Client: Which surface of the target does the binder cover?

Consultant: A patch of loops, with neighbouring pieces of helix and strand, on a GIY-YIG domain-containing protein from Bacteroides. The structures and outcomes here are all computed, and none has been tested in the laboratory.

Client: The binder is a nanobody, and I number each chain sequentially, without an antibody scheme.

Target: MAKLDEVLKLVRLYEEKYRHPNLTRFLVSNKYDLFPEKENMENSWPQCYPYADRPGAYLIMDDNDNVLYIGKSSVAIGGRLGSYFCYDDERKCRVRSPYWSTSPKYIVSIAVPFDSAFECAALEEFLLANVQTTDNSVFQR

Starting nanobody: QVQLVESGGGLVQAGGSLRLSCAASGFTFSIHNTYWYRQAPGKEREWVAAIAYDGDDTEYADSVKGRFTISRDNAKNTVYLQMNSLKPEDTAVYYCYVYNGKEYWGQGTQVTVSA

The two are predicted to dock like this:
Amino acid sequence: MAKLDEVLKLVRLYEEKYRHPNLTRFLVSNKYDLFPEKENMENSWPQCYPYADRPGAYLIMDDNDNVLYIGKSSVAIGGRLGSYFCYDDERKCRVRSPYWSTSPKYIVSIAVPFDSAFECAALEEFLLANVQTTDNSVFQR
Amino acid sequence: QVQLVESGGGLVQAGGSLRLSCAASGFTFSIHNTYWYRQAPGKEREWVAAIAYDGDDTEYADSVKGRFTISRDNAKNTVYLQMNSLKPEDTAVYYCYVYNGKEYWGQGTQVTVSA
């Protein structure tokens, strides 16, 4: 089961092996907390997902940084993330599917440049070829 | 020379509908993804919806999913935002956006939803 640090090393390895060094690097977000312990915490629900308006890839993790799912959007990461999470009656995060292997807790987004939005698919493919997640086979799209 | 011009805003009661348009000129519209953003008074600009250049992919912010629909007509160089079931919290200036070597924003159109 892949850890966050392992996947992030692969993101940089992709850039090192396949991208010209003068190209704009991918942007990696801090961890976004779906279930923050206090209200109004930075980079947490219900604030906007990190890089929501950017093309790129996203990682969904449990509270031990096990990467559960890797996905992508060629137009806007935040729209795809809404396929997994929504508001409950108190505007807290609700996980849409009961079938996650462990409970989702954190998101990390990896924004690709607008000029090379197609690379989100290449990055996702590279990551999934080099690690196993617990839940990509369950939620494949 | 690149221009994006939004229209269709106005005042509407909660539960009502509006359709926004963004007319594009000065560039090849049909090869660019297009985005809608909004900005309420005292808040940061937030992304609302996105559509791929060919219309095949659409994405929505959670707060509008199921209520708003983005579409495009490449023959008319126009992107649309159909807004249904409007709520007072949808009150904002709405902007269309394209990246074409740099960022391009429209001037915005005001949407006001009364309780």
């Amino acid at each position: 089961m892949a850890k966050l640090d392992e996947v992030l090393k692969l993101v940089r390895l992709y850039e090192e092996k396949y991208r010209h060094p003068n190209l704009t690097r991918f942007l990696v977000s801090n961890k976004y907390d779906l279930f923050p312990e206090k209200e109004n915490m930075e980079n947490s629900w219900p604030q906007c997902y990190p890089y929501a308006d950017r093309p790129g890839a996203y990682l969904i993790m449990d509270d031990n940084d096990n990467v559960l799912y890797i996905g992508k959007s060629s137009v806007a990461i935040g729209g795809r993330l809404g396929s997994y999470f929504c508001y409950d009656d108190e505007r807290k995060c609700r996980v849409r599917s009961p079938y996650w292997s462990t409970s989702p807790k954190y998101i990390v987004s990896i924004a690709v440049p607008f000029d090379s939005a197609f690379e989100c698919a290449a990055l996702e493919e590279f990551l999934l070829a080099n690690v196993q997640t617990t839940d990509n086979s369950v939620f494949q799209r | 020379q690149v221009q994006l011009v939004e229209s269709g805003g106005g005042l509407v009661q909660a539960g009502g509908s509006l359709r926004l348009s963004c007319a594009a000129s000065g560039f090849t519209f049909s090869i660019h993804n297009t985005y809608w953003y909004r900005q309420a008074p005292g808040k940061e600009r937030e992304w609302v919806a996105a559509i791929a250049y060919d219309g095949d992919d659409t994405e929505y912010a959670d707060s509008v999913k199921g209520r708003f629909t983005i579409s495009r007509d490449n023959a008319k160089n126009t992107v649309y935002l159909q807004m249904n079931s409007l709520k007072p919290e949808d009150t904002a200036v709405y902007y269309c956006y394209v990246y074409n070597g740099k960022e391009y924003w429209g001037q915005g159109t005001q949407v006001t939803v009364s309780a």

How do they meet?

Consultant: The nanobody's Asn33, Tyr35, Trp47, Ala50 and Glu59 gather along the target stretch from Ser73 to Arg80. Its Tyr37 hydrogen-bonds to target Asp53, and its Tyr99 lies against target Phe114 and Asp115.

Client: What happens with Ala52Leu, in the nanobody's CDR2?

Consultant: It ranks far lower than the start. Alanine only grazes target Val75, and with leucine the binder cannot be placed reliably. A branched side chain may need more room than this spot offers.

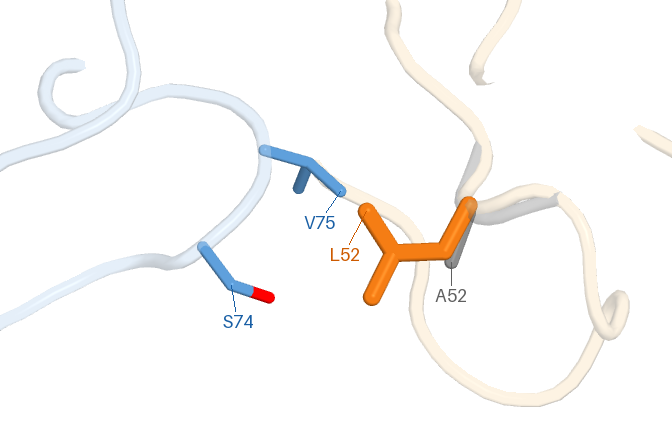
Ala52Leu overlaid on the earlier pose near Ser74 and Val75, with the old side chain gray, the new one orange and target residues blue. Throughout, dashed lines are the polar contacts of just the one model drawn; the text goes by what most predictions agree on, which may be fewer bonds.

Client: And Tyr35Arg, in CDR1?

Consultant: That comes out far behind in the prediction. Tyrosine hydrogen-bonds to the backbone of target Val75 and rests against Val75 and Phe114. Arginine yields no dependable complex, plausibly because a flexible, charged chain replaces a ring between nonpolar neighbours.

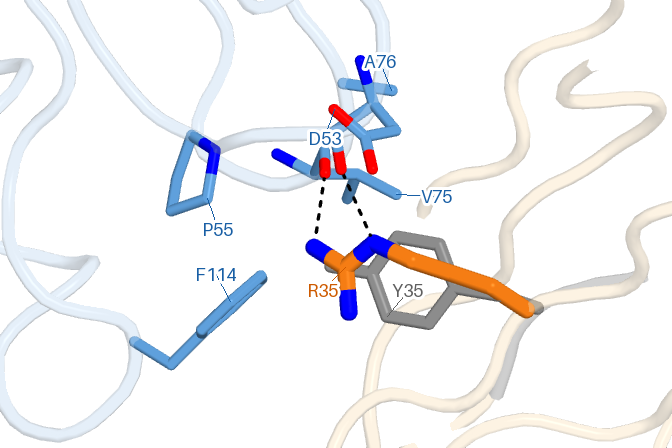
Tyr35Arg beside target Asp53, Val75 and Phe114.

Client: What about His32Arg + Ala52Ser + Tyr99Trp?

Consultant: This ranks higher and becomes the best design so far. In CDR1, His32 has no consistent contact, whereas Arg32 forms a salt bridge with target Asp115. In CDR3, Trp99 keeps an aromatic ring against Phe114 and hydrogen-bonds to Asp115, which tyrosine only leans on. Ser52 brushes Val75 as alanine does, and the binder's Asp57 gains a hydrogen bond to Ser74. Better pairing with Asp115 is a likely explanation, though no single edit can take the credit.

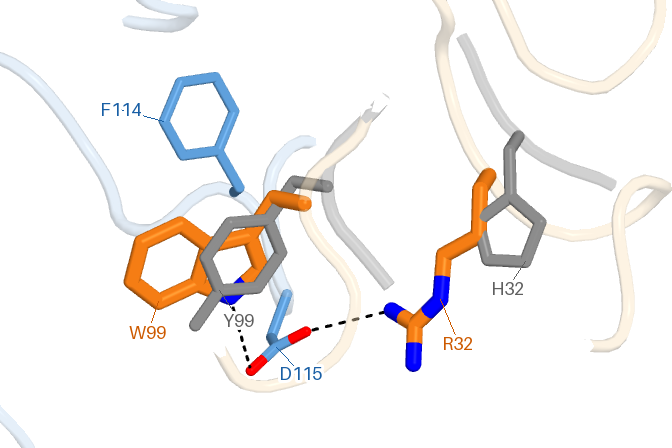
Tyr99Trp and His32Arg with target Phe114 and Asp115.

Client: How does Tyr35His do on that design?

Consultant: It ranks much lower, and the binding arrangement becomes uncertain. Histidine has a ring, but a smaller, more polar one, which probably cannot both reach the backbone of target Val75 and cover Phe114 as tyrosine does.

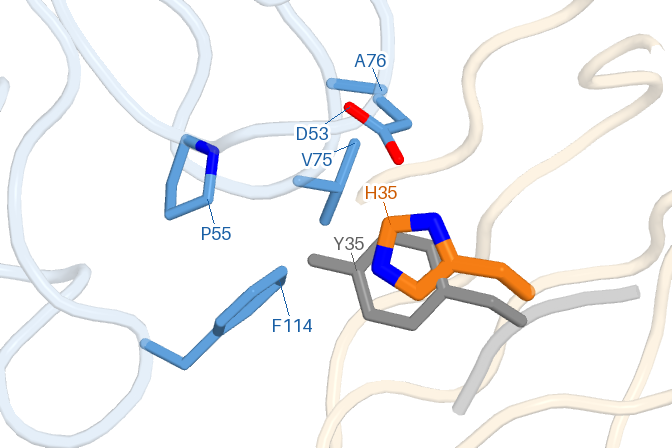
Tyr35His near target Val75, Ala76 and Phe114.

Client: And Tyr35Val + Ser52Tyr + Glu59Gln?

Consultant: They fall far behind in the prediction, with no convincing placement. Valine lacks the ring and hydroxyl of Tyr35, and position 52 gains bulk beside target Val75. Glutamine removes the charge of CDR2's Glu59, which lies along Val75, Gly79 and Arg80. The first two echo earlier losses, but this round cannot separate the effects.

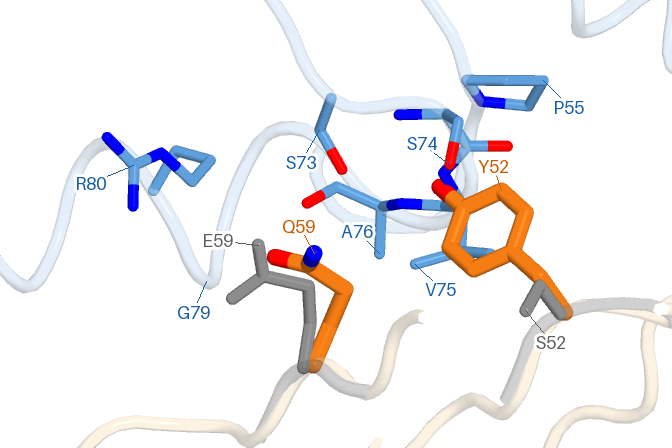
Glu59Gln and Ser52Tyr overlaid on the earlier pose, near target Val75, Gly79 and Arg80.

Client: What does Asp57Ile do in CDR2?

Consultant: The design ranks far lower. Aspartate hydrogen-bonds to target Ser74, which isoleucine's hydrocarbon side chain cannot do. Losing that polar link may be why no trustworthy complex emerges.

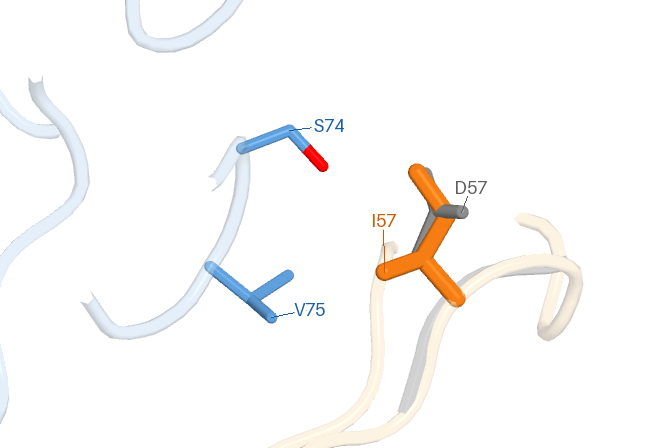
Asp57Ile overlaid on the earlier pose beside target Ser74 and Val75.

Client: And Ala50Phe, also in CDR2?

Consultant: It comes out behind by a wide margin. Alanine's methyl group sits against target Val75, while phenylalanine leaves the binder's position unresolved. I infer a snug fit with no space for a ring.

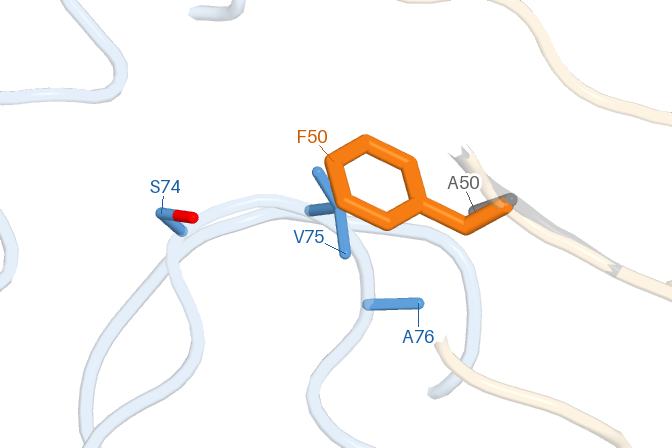
Ala50Phe overlaid on the earlier pose by target Ser74, Val75 and Ala76.

Client: How about Arg32Ser + Asn33Asp + Asp57Glu?

Consultant: That set ranks much lower and has no reliable geometry. Serine cannot keep Arg32's salt bridge to target Asp115. Asn33, in CDR1, touches Val75 and hydrogen-bonds to the Ser74 backbone, and aspartate lacks its donor group. Position 57, Ser74's other partner, grows longer. Any of these could contribute.

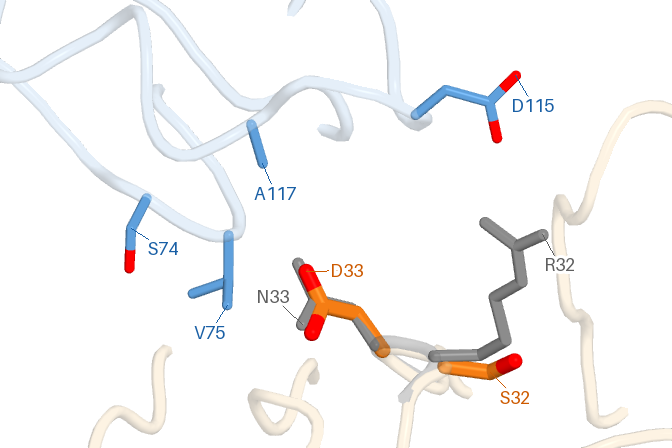
Asn33Asp and Arg32Ser overlaid on the earlier pose, with target Ser74, Val75 and Asp115.

Client: And Arg32Tyr + Asn33Tyr + Glu59Val?

Consultant: The prediction puts them far behind, without settling on a complex. The positive charge facing target Asp115 goes, a large ring replaces the compact amide at Ser74, and valine is probably too short to follow Glu59's path along Gly79 and Arg80. Their separate costs are unknown.

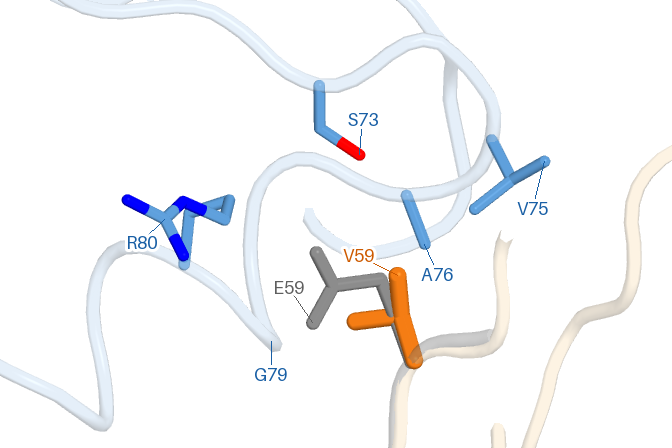
Glu59Val overlaid on the earlier pose near target Val75, Gly79 and Arg80.

Client: What comes of Asp57Ser + Trp99Phe + Gly101Ile?

Consultant: This variant ranks far lower, and its docking is uncertain. Serine shortens the reach toward target Ser74. Phenylalanine lacks the ring NH that tryptophan can offer Asp115, and isoleucine adds bulk in CDR3 where Gly101 just skims that residue. Lost hydrogen bonds or crowding could be responsible.

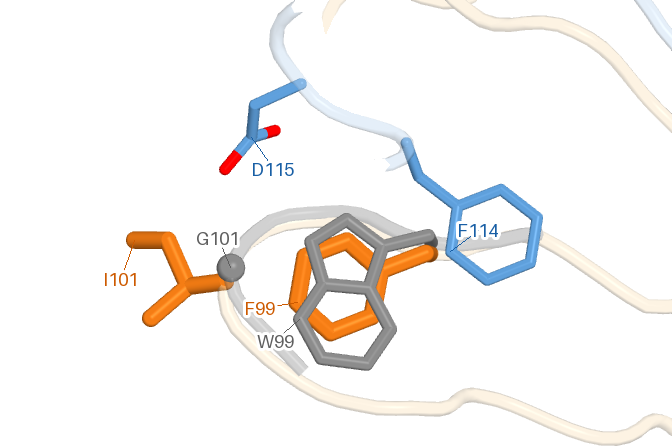
Trp99Phe and Gly101Ile overlaid on the earlier pose, with target Phe114 and Asp115.

Client: And Asp57Glu by itself?

Consultant: It comes out ahead and is now the best design so far. Where aspartate hydrogen-bonds only to target Ser74, glutamate bonds to Ser73 and to both the side chain and backbone of Ser74, and it rests on Val75. One extra methylene seems to bring the carboxylate within reach of more partners. The binder's Trp99 also settles against Asp115. So the earlier loss with this edit probably traces to its companions at 32 and 33.

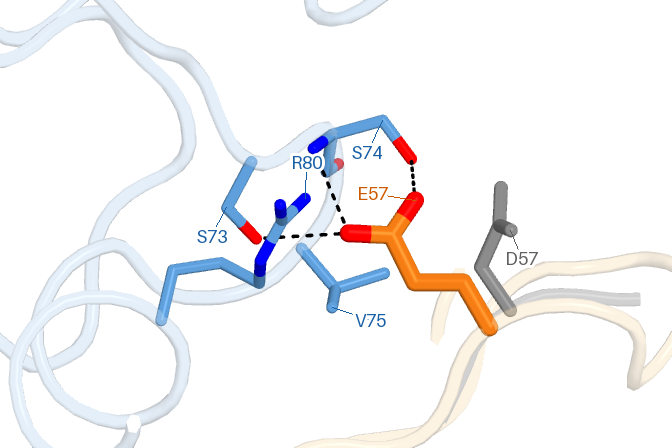
Asp57Glu with target Ser73, Ser74, Val75 and Arg80.

Client: What about Trp99Glu?

Consultant: That ranks much lower. Glutamate still touches target Phe114, but tryptophan's hydrogen bond to Asp115 gives way to two negative charges close together. The binder's Arg32 also loses its salt bridge to Asp115, so repulsion appears to disturb a neighbouring contact too.

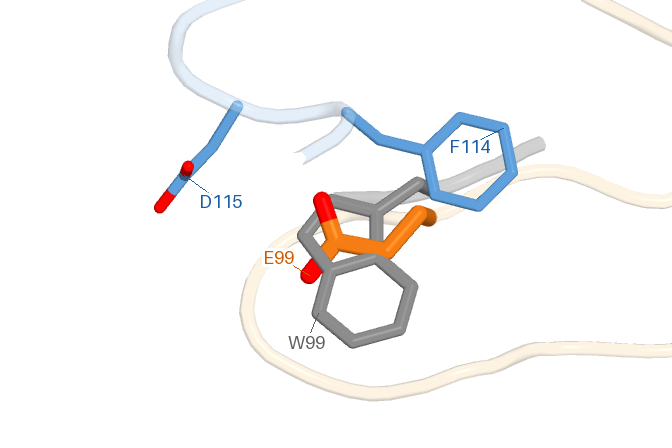
Trp99Glu facing target Phe114 and Asp115.

Client: And Glu59Gln alone?

Consultant: It ranks higher, giving a new best design so far. Glutamine keeps glutamate's contacts with target Val75, Ala76, Gly79 and Arg80, including the hydrogen bond to the Arg80 backbone, and the binder's Glu57 now nestles against Ser73. A salt bridge to Arg80 is lost, so the contacts do not fully explain the gain. A neutral amide may be easier to bury, especially near the negative Glu57.

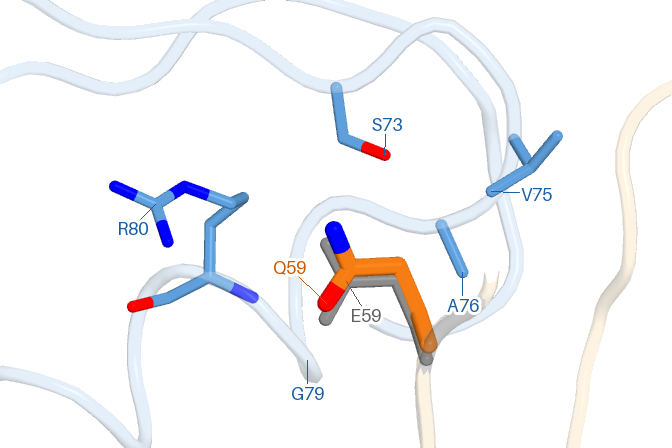
Glu59Gln among target Val75, Ala76, Gly79 and Arg80.

Client: How does Ala50Asp fare?

Consultant: It lands far behind in the prediction, with no credible binding position. A carboxylate replaces the methyl against target Val75, and burying a charge on a nonpolar surface is costly. Together with the phenylalanine result, this suggests position 50 should be both small and nonpolar.

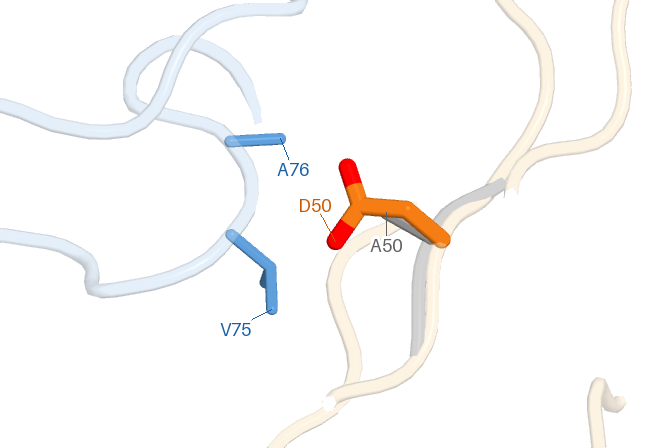
Ala50Asp overlaid on the earlier pose beside target Val75 and Ala76.

Client: And Thr34Met, in CDR1?

Consultant: It ranks about level, so threonine stays. Neither side chain makes lasting contact with the target. The binder's Tyr97 loses its contact with target Phe114, at no evident cost.

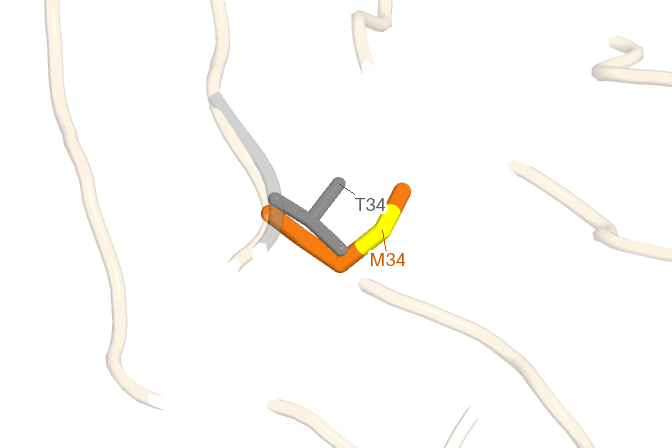
Thr34Met, with no target residue close enough to be drawn.

Client: Which design is best overall?

Consultant: The one carrying His32Arg + Ala52Ser + Asp57Glu + Glu59Gln + Tyr99Trp. It ranks far higher than the start, and its interface is predicted with confidence.

Final nanobody: QVQLVESGGGLVQAGGSLRLSCAASGFTFSIRNTYWYRQAPGKEREWVAAISYDGDETQYADSVKGRFTISRDNAKNTVYLQMNSLKPEDTAVYYCYVWNGKEYWGQGTQVTVSA

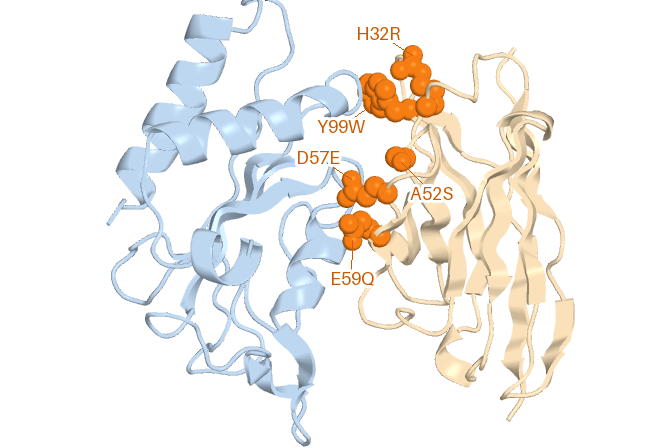
The whole final complex, with the target pale blue, the binder pale orange and side chains that differ from the start as orange spheres.

Client: So what does this target want from a binder?

Consultant: The predictions favor a close fit around target Val75, with tyrosine at binder position 35, alanine at 50 and a small residue at 52. Along Ser73 to Arg80 they favor hydrogen-bonding side chains of the right length: Glu57 for the serines and neutral Gln59 toward the Arg80 backbone. Asn33 also bonds there, though it is never changed alone.

At target Phe114 and Asp115, they favor an aromatic hydrogen-bond donor, Trp99, with the positive Arg32 nearby, although those two arrive together. The framework's Tyr37, Trp47 and Lys65 add contacts around target Asp53 and Gly79, but their importance is untested.

The changes to avoid, by these predictions, are replacing Tyr35, adding bulk at 50 or 52, putting a charge at 50, making 57 nonpolar, and placing an acid at 99 opposite the target's Asp115.